# An antibody Fv against a Psychrilyobacter SelT/SelW/SelH family protein

The target was a SelT/SelW/SelH family protein from an unclassified Psychrilyobacter.

Target sequence: MKPVLSIEFCISCGYEKRALTLMETFVRLYKNDVSSFNLIPSSGGAFEIKFEDLLIFSKRSEDRFPITEELLRTLDEKIRDKK

Starting heavy (HC) and light (LC) chains, each numbered sequentially: VH: EVQLVQSGPELKKPGASVKVSCKASGYNFTSSGMNWVRQAPGQGLEWMGWINTDTGRPTYADDFKGRFVFSLDTSVSTAYLQISSLKAEDTAVYYCERLKGGGNWGQGTLVTVSS VL: DIQVTQSPSSLSASVGDRVTITCITSTDILNLVNWYQQKPGKVPKLLISGDGWRMPGVPSRFSGSGSGTDFTLTISSLQPEDVATYYCLQIRRFPYTFGQGTKVEIK

Folding the sequences together gives this model.
Amino acid sequence: MKPVLSIEFCISCGYEKRALTLMETFVRLYKNDVSSFNLIPSSGGAFEIKFEDLLIFSKRSEDRFPITEELLRTLDEKIRDKK
Amino acid sequence: EVQLVQSGPELKKPGASVKVSCKASGYNFTSSGMNWVRQAPGQGLEWMGWINTDTGRPTYADDFKGRFVFSLDTSVSTAYLQISSLKAEDTAVYYCERLKGGGNWGQGTLVTVSS
Amino acid sequence: DIQVTQSPSSLSASVGDRVTITCITSTDILNLVNWYQQKPGKVPKLLISGDGWRMPGVPSRFSGSGSGTDFTLTISSLQPEDVATYYCLQIRRFPYTFGQGTKVEIK
Repeated sequence: MKPVLSIEFCISCGYEKRALTLMETFVRLYKNDVSSFNLIPSSGGAFEIKFEDLLIFSKRSEDRFPITEELLRTLDEKIRDKK
Repeated sequence: EVQLVQSGPELKKPGASVKVSCKASGYNFTSSGMNWVRQAPGQGLEWMGWINTDTGRPTYADDFKGRFVFSLDTSVSTAYLQISSLKAEDTAVYYCERLKGGGNWGQGTLVTVSS
Repeated sequence: DIQVTQSPSSLSASVGDRVTITCITSTDILNLVNWYQQKPGKVPKLLISGDGWRMPGVPSRFSGSGSGTDFTLTISSLQPEDVATYYCLQIRRFPYTFGQGTKVEIK
């Protein structure tokens, strides 16, 4: 079964453009490797990236936004390991 | 604060070997990949490849498959670049660069190869 | 391998000028380009991450734009401290490839 890729983001913080931009990249790169792409409205400064139940990036933990390259390298490895 | 500290400059003769170290501090070493970048004197940047610091799996650009070897010692949070059978055209500054936290760069290691 | 052609190779401009540096790729790389600044005698610094995100502490006069095969780094008002060589790097797929660099000087 193909994995789920999600972005949880703070609506009231105005992070929707960052979330939508990142999700466009995820869809264009991983559309054949992922069963669904979820955008999850949230609060509290959230910007949390999950691959299945695995948290691959947490703004809450890192106190910064992710760098796109680091996410892609992590996702490439996780997708390869699932196959 | 994240720091990448590279080993000092090297002067070598053709045919010798060199091992450049890149010691990381201020973050979880295995949580981030490490790029290696070359810059010959007066030239531009050249991506050599990267190593996954969690798995130890390297990826090399075509021009760097063979004589160039990336490795790790996770017990001391250090990445290594080894170059064997040195040639004069290997004269360059070699950088390590971390992806996470804003693309932290080592200070560079000048390797000079001359007869 | 994805070819990256950067132009111009050098330029000279006045303080306050708008400066544009272009990278063109041999194939579609979405918006997956990094931009680096290397000041004379210094290590390179990431300015703009893939998807066009300006790194923390980078002045707002720097911006990245473009998608597909044509990408632009813009300095809206050149400052003396912006004298450097600028590089793009495609990060769509391995091997990554740098543009050859653009040296920016003040005239």

All structures and binding outcomes here were computed, and none was measured.

## HC CDR3 and the neighbouring light chain

The first step combined HC G101R with LC L32V, S49R and D51S. HC Gly101 had grazed target Arg64, Ile67 and Glu70, and LC Ser49 had grazed Ile67 and Thr68. LC Leu32 lay against target Leu72, while LC Asp51 touched Thr21 and hydrogen-bonded to Thr25 and Thr68. For this binder, the set was predicted to hinder binding severely. No reliable complex emerged, and no single mutation could be blamed.

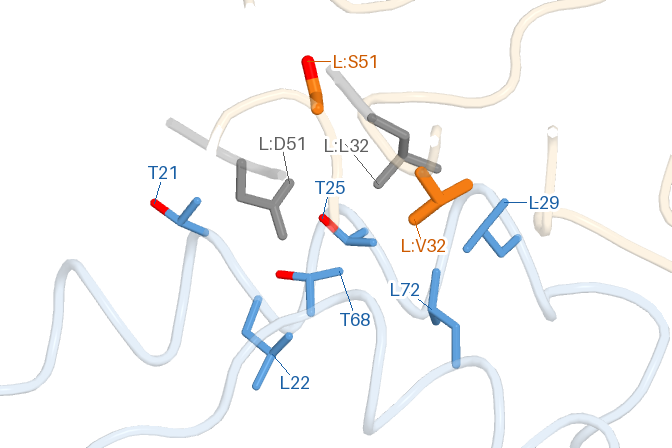
LC L32V and D51S near target Thr21, Thr25, Thr68 and Leu72, with old side chains gray, new ones orange and target residues blue. Only one of the repeated predictions is pictured each time, with dashes for its possible hydrogen bonds; only those that persist from model to model count as bonds in the text.

Next, HC K100A removed a lysine that formed a salt bridge with target Glu62 and lay against Glu70 and the like-charged Arg64. The modelled interaction gained strength over the starting design, and the mutation was kept. Alanine only brushed target Ile67, Glu69 and Glu70, while LC Arg92 gained a backbone hydrogen bond to target Arg73. The salt bridge may not have paid for holding a long, positive side chain beside Arg64.

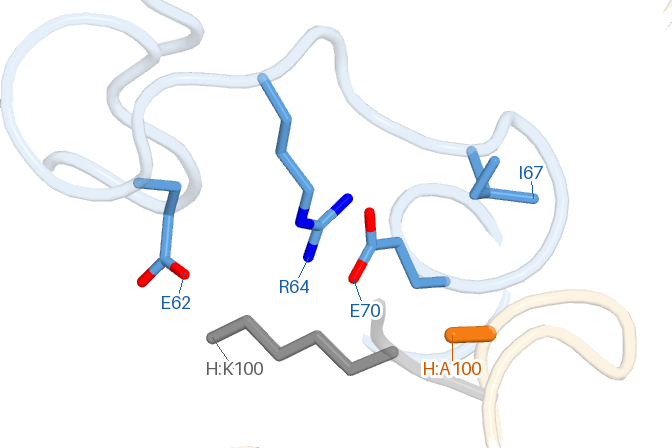
HC K100A with target Glu62, Arg64, Ile67 and Glu70.

HC G102N changed a glycine with no steady target contact. Introduced into the best design so far, it produced a large gain in predicted binding and was carried forward. The asparagine made no steady contact either, but HC Leu99 regained target Glu69 and LC Ser49 settled against target Ile67. The benefit was probably indirect, perhaps through the shape of the loop.

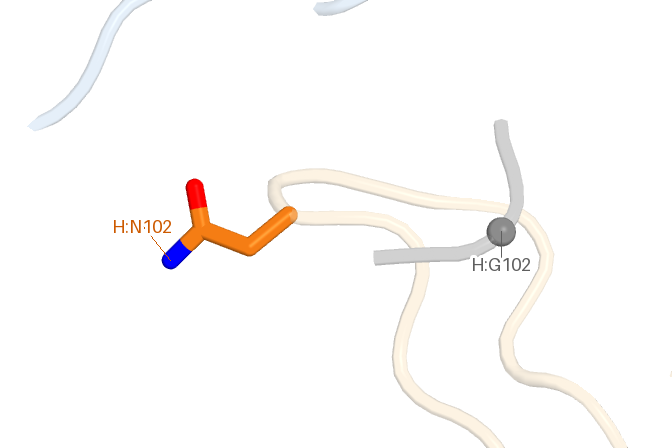
HC G102N, with the old binder laid onto the new pose and no target residue near enough to draw.

## Target Glu77, Leu72 and the stretch from Arg64 to Glu70

HC R57G removed a CDR2 arginine that paired with target Glu77 and rested against the like-charged Arg80. The calculations indicated that it disfavored complex formation. Glycine lost touch with the target, and backbone hydrogen bonds from LC Ile91 and Arg92 to target Arg73 disappeared. HC Asn52 picked up a hydrogen bond to Glu77, apparently a poor substitute for the salt bridge.

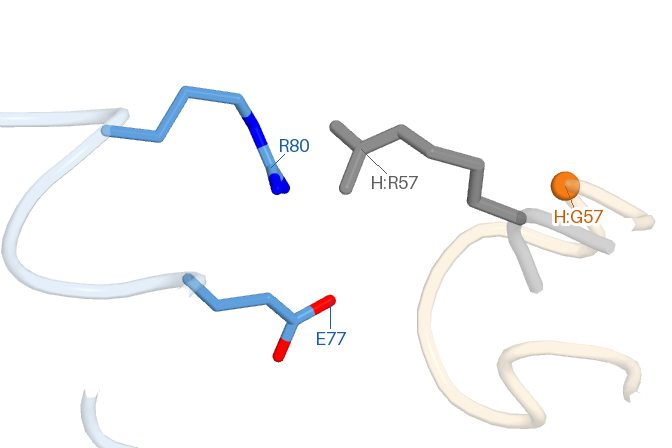
HC R57G with target Glu77 and Arg80.

HC G101N added a side chain where glycine had skimmed target Arg64, Ile67 and Glu70. With it in place, predicted binding was weaker than for the best design so far. Asparagine only grazed Arg64 and Ile67, so it may have restricted the loop while offering little in return.

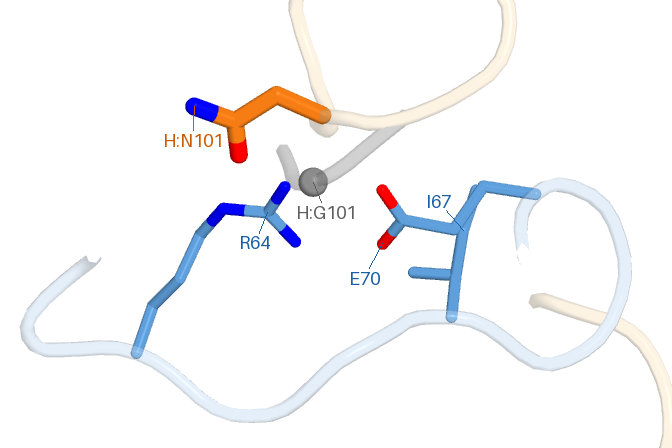
HC G101N with target Arg64, Ile67 and Glu70.

LC L32E replaced a CDR1 leucine that now lay against both Thr25 and Leu72 of the target. For this binder, it was predicted to hinder binding badly, and no dependable pose was found. Burying a carboxylate against this largely nonpolar patch would probably cost water contacts that the target could not replace.

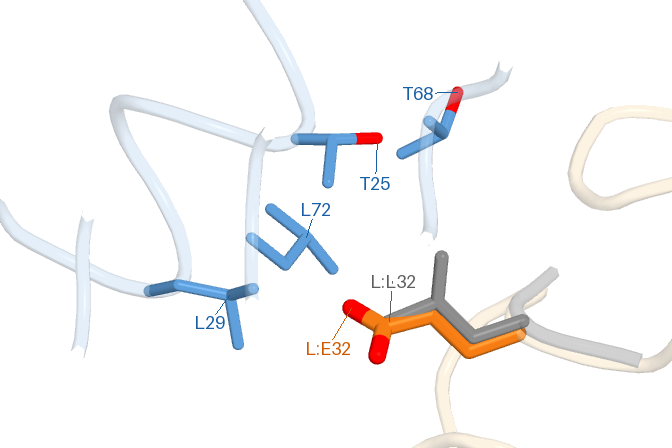
LC L32E, laid onto the earlier design's pose, with target Thr25, Leu29, Thr68 and Leu72.

HC G101A added just a methyl group to the glycine near target Arg64, Ile67 and Glu70. The variant's modelled interaction lost strength against the best design so far. Alanine packed against target Glu69 and made a backbone hydrogen bond to it, but LC Asn34 lost its own bond to Glu69. Since asparagine had also fared worse, the loop may need a backbone conformation that glycine adopts most easily.

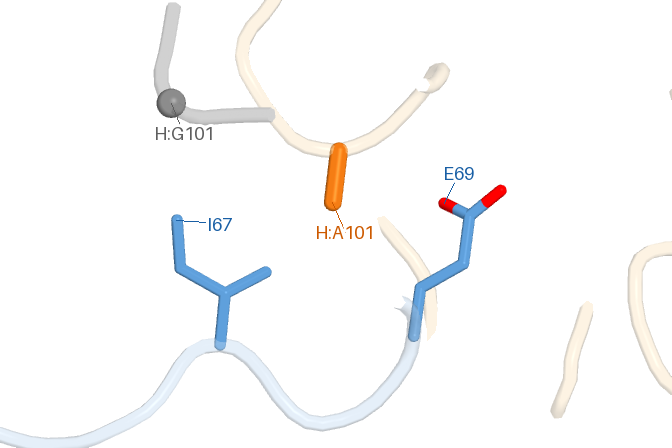
HC G101A, with the old binder laid onto the new pose, near target Ile67 and Glu69.

HC A100Q lengthened the alanine, which by now rested on target Glu70. Introduced into the best design so far, it produced a large loss in computed binding. Glutamine kept Glu70 and reached target Arg64, much as the original lysine had. Because glutamine is neutral, this suggested that bulk beside Arg64 was a problem even without charge repulsion.

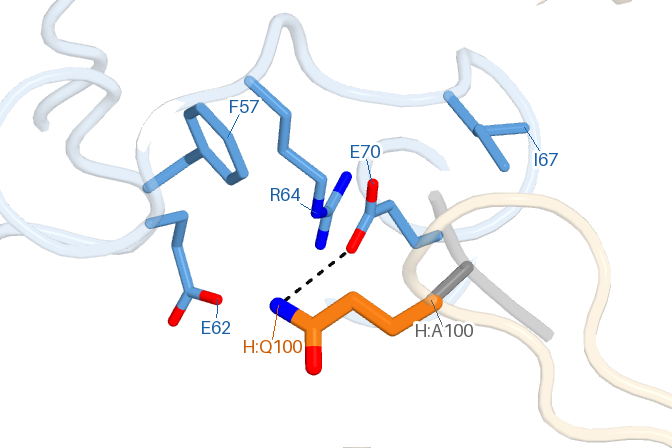
HC A100Q with target Phe57, Glu62, Arg64, Ile67 and Glu70.

## Target Leu29, Arg73 and the surface around Ile67

LC R92V shortened a CDR3 arginine that lay against target Leu29 and hydrogen-bonded through its backbone to Arg73. The calculations indicated that it strongly disfavored complex formation. Valine kept the backbone bond but lost Leu29, and LC Leu32, Asn34 and Ser49 each lost a contact. The arginine's long aliphatic stem probably supplied a reach that valine lacked.

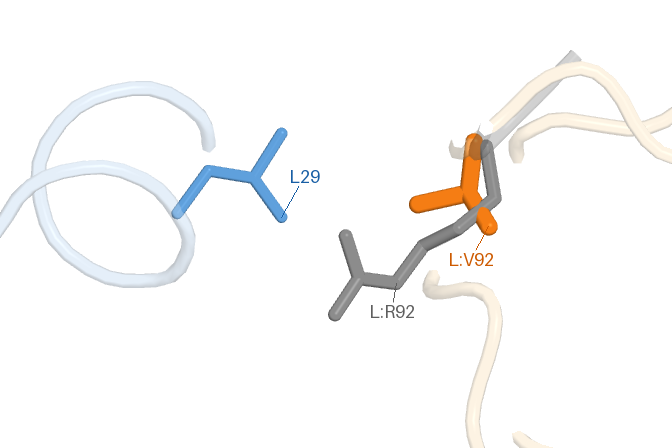
LC R92V with target Leu29.

LC F94Y added a hydroxyl to a ring that rested on target Arg73. With it in place, predicted binding was about the same, and the best design so far stood. Tyrosine lay against Arg73 just as phenylalanine had. Gains and losses elsewhere seemed to cancel, and the hydroxyl found no target partner.

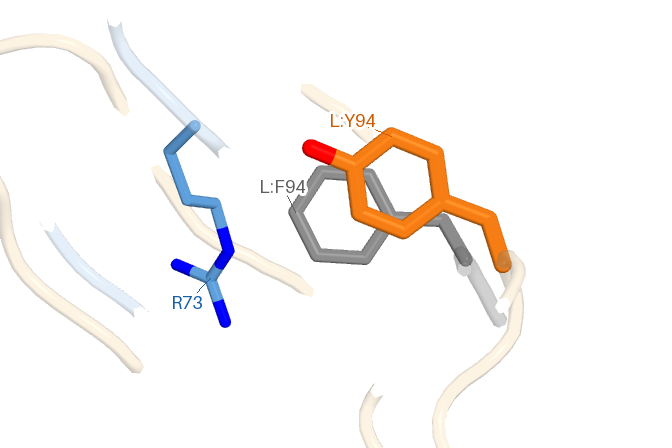
LC F94Y with target Arg73.

HC A100D put an acid in place of the alanine touching target Glu70. For this binder, it was predicted to hinder binding greatly. Aspartate only skimmed target Ile67 and Glu70, and LC Asp51 lost its hold on target Thr21 and Thr25. Repulsion from Glu70 may have contributed, although the simplest reading of lysine, glutamine and aspartate together was that this position preferred something small and nonpolar.

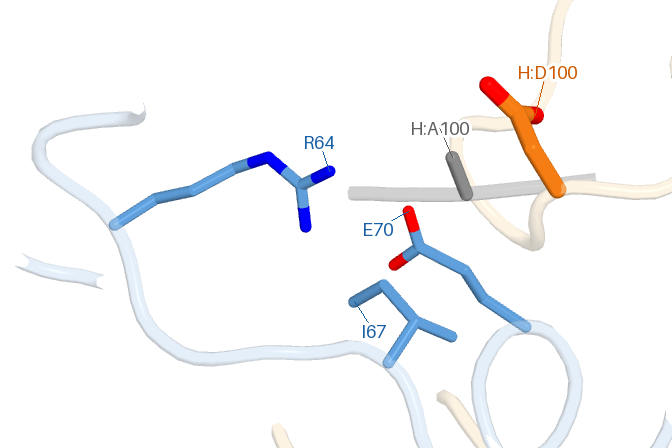
HC A100D with target Arg64, Ile67 and Glu70.

LC L30T altered a leucine that covered target Arg28 and Leu29. The modelled interaction lost much strength against the best design so far. Threonine retained only Arg28, while LC Leu32 picked up Leu29 and lost Thr25. As with R92V, taking a side chain off target Leu29 was costly, which suggested that this hydrophobic spot needed full cover.

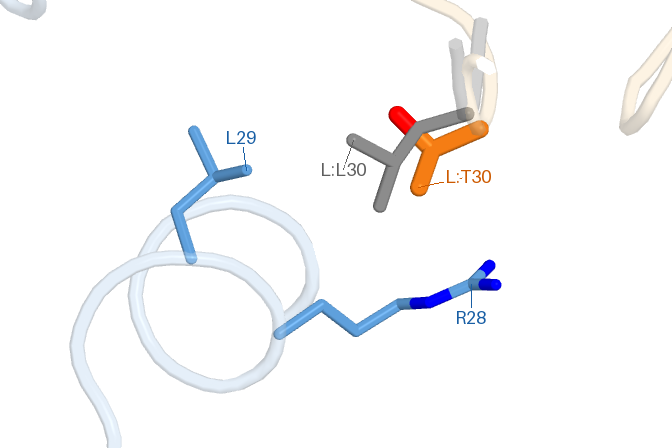
LC L30T with target Arg28 and Leu29.

LC M55R exchanged a CDR2 methionine that lay against target Ile67. Introduced into the best design so far, it produced a loss in predicted binding. Arginine made no steady target contact. Its charged tip presumably preferred solvent, giving up the nonpolar packing that methionine had supplied.

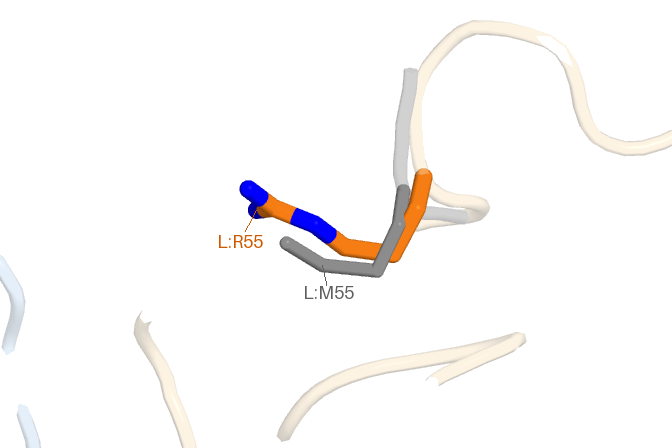
LC M55R, with the old binder laid onto the new pose and no target residue near enough to draw.

## The CDR2 and CDR3 loops of both chains

Another step combined HC L99F with LC G50S, D51M and I91T. HC Leu99 had lain across target Glu69, Glu70 and Arg73, and LC Gly50 had grazed Thr68. LC Asp51 touched target Thr21 and bonded to Thr25 and Thr68, while LC Ile91 packed against Glu69 and made a backbone bond to Arg73. The calculations indicated that the set strongly disfavored complex formation.

HC Phe99 and LC Thr91 kept their predecessors' partners, and LC Ser50 brushed target Thr68 and Glu69. LC Met51 lay against target Thr21, Leu22 and Thr68, without the aspartate's hydrogen bonds. These contacts did not single out a cause.

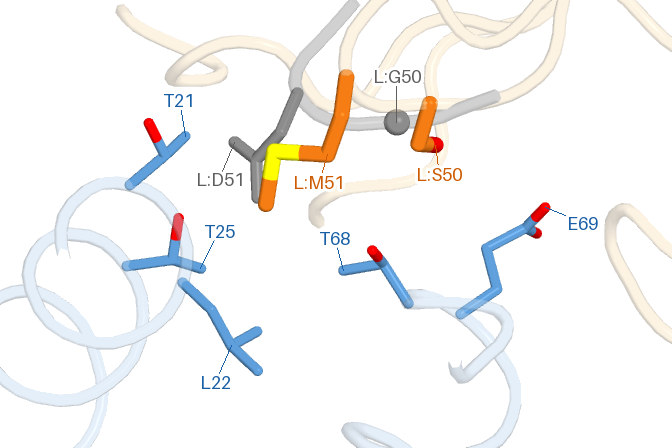
LC D51M and G50S with target Thr21, Leu22, Thr25, Thr68 and Glu69.

HC N52D changed an asparagine that only just reached target Glu77. With it in place, computed binding was weaker than for the best design so far. Aspartate set a negative charge beside Glu77, and the likely repulsion came with the loss of an amide that could donate a hydrogen bond.

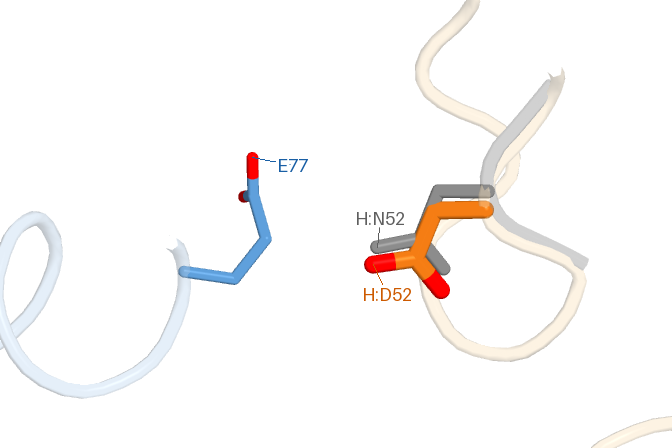
HC N52D with target Glu77.

HC N52H and G101F then came together with LC L32D and Y96D. HC Asn52 had grazed target Glu77, and HC Gly101 had grazed Arg64, Ile67 and Glu70. LC Leu32 covered target Thr25 and Leu72, and LC Tyr96 hydrogen-bonded to Glu69 and Arg73. For this binder, the combination was predicted to hinder binding severely, leaving no trustworthy pose. Replacing HC Gly101 and making LC Leu32 acidic had each been unfavorable before, so both were suspects, though neither was isolated here.

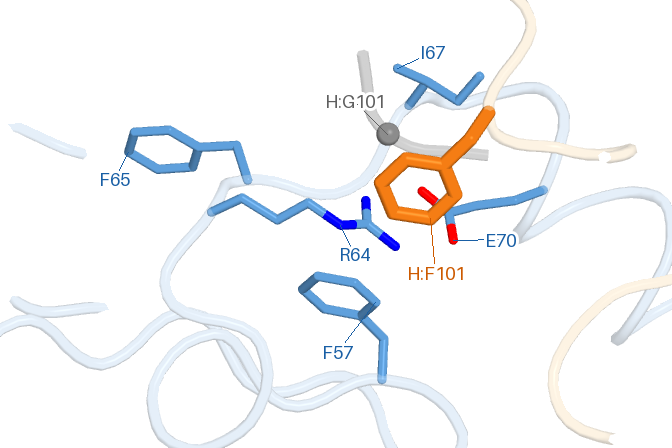
HC G101F, laid onto the earlier design's pose, with target Phe57, Arg64, Phe65, Ile67 and Glu70.

HC N52K and R57E were joined by LC M55W and R92Y. HC Asn52 had been at the edge of target Glu77, and HC Arg57 paired with it beside Arg80. LC Met55 covered target Ile67, and LC Arg92 touched Leu29 and bonded to Arg73. The modelled interaction lost a great deal of strength, and the complex could not be placed reliably. Reversing the charge that faced Glu77 from HC position 57 was one plausible contributor among several.

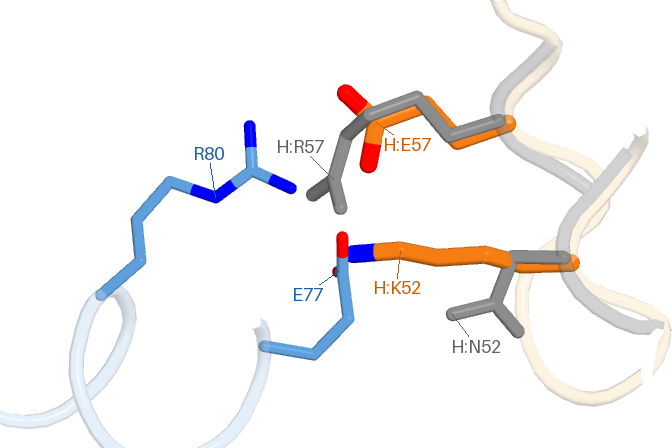
HC R57E and N52K, laid onto the earlier design's pose, with target Glu77 and Arg80.

HC L99I was combined with LC D51L, F94L and Y96S. HC Leu99 had spanned target Glu69, Glu70 and Arg73, and LC Asp51 had touched Thr21 and bonded to Thr25 and Thr68. LC Phe94 rested on target Arg73, and LC Tyr96 bonded to Glu69 and Arg73. Introduced into the best design so far, the set produced a gain in predicted binding and was kept.

HC Ile99 and LC Leu94 retained the old partners, while LC Leu51 nestled among target Thr21, Leu22, Thr25 and Thr68. LC Ser96 merely brushed Arg73, but HC Asn35 gained a hydrogen bond to Glu69. Leucine may have suited the threonine methyl groups and Leu22. However, methionine had also reached Leu22 in a set that fared far worse, and no mutation here could be credited alone.

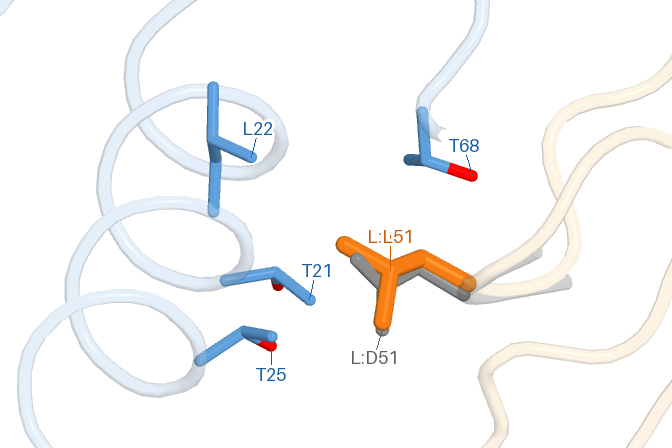
LC D51L with target Thr21, Leu22, Thr25 and Thr68.

## What the predictions favor on this target

The best design overall carried HC L99I, K100A and G102N with LC D51L, F94L and Y96S. It had a confidently modelled interface and was predicted to bind far better than the starting design.

Final sequences: VH: EVQLVQSGPELKKPGASVKVSCKASGYNFTSSGMNWVRQAPGQGLEWMGWINTDTGRPTYADDFKGRFVFSLDTSVSTAYLQISSLKAEDTAVYYCERIAGNGNWGQGTLVTVSS VL: DIQVTQSPSSLSASVGDRVTITCITSTDILNLVNWYQQKPGKVPKLLISGLGWRMPGVPSRFSGSGSGTDFTLTISSLQPEDVATYYCLQIRRLPSTFGQGTKVEIK

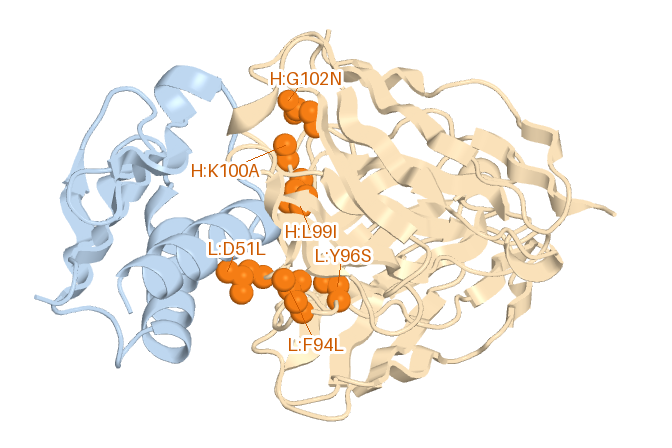
The final complex, with the target pale blue, the binder pale orange and side chains that differ from the start as orange spheres.

The predictions favored nonpolar cover for the target's exposed hydrophobic residues: LC Leu30, Leu32 and the stem of Arg92 over Leu29, LC Leu32 also over Leu72, and LC Met55 over Ile67. LC Leu51 against target Leu22 and its neighbouring threonines fitted this pattern, though it was only tested in combination.

Target Glu69, Glu70 and Arg73 accepted an aliphatic side chain at HC position 99, with HC Asn35 and LC Asn34 bonding to Glu69. LC Tyr96 was dispensable in that setting, and LC position 94 tolerated an aromatic ring or leucine against Arg73. Target Glu77 favored a positive partner at HC Arg57 and an amide over an acid at HC position 52, while LC Asp28 paired with target Arg28.

In HC CDR3, the predictions preferred alanine at 100, glycine at 101 and asparagine at 102, although none held a steady target contact in the final complex. They argued against larger side chains at HC 100 and 101, acids beside target Glu70, Glu77 or Leu72, a charge over Ile67, and shortening the side chains that reached Leu29.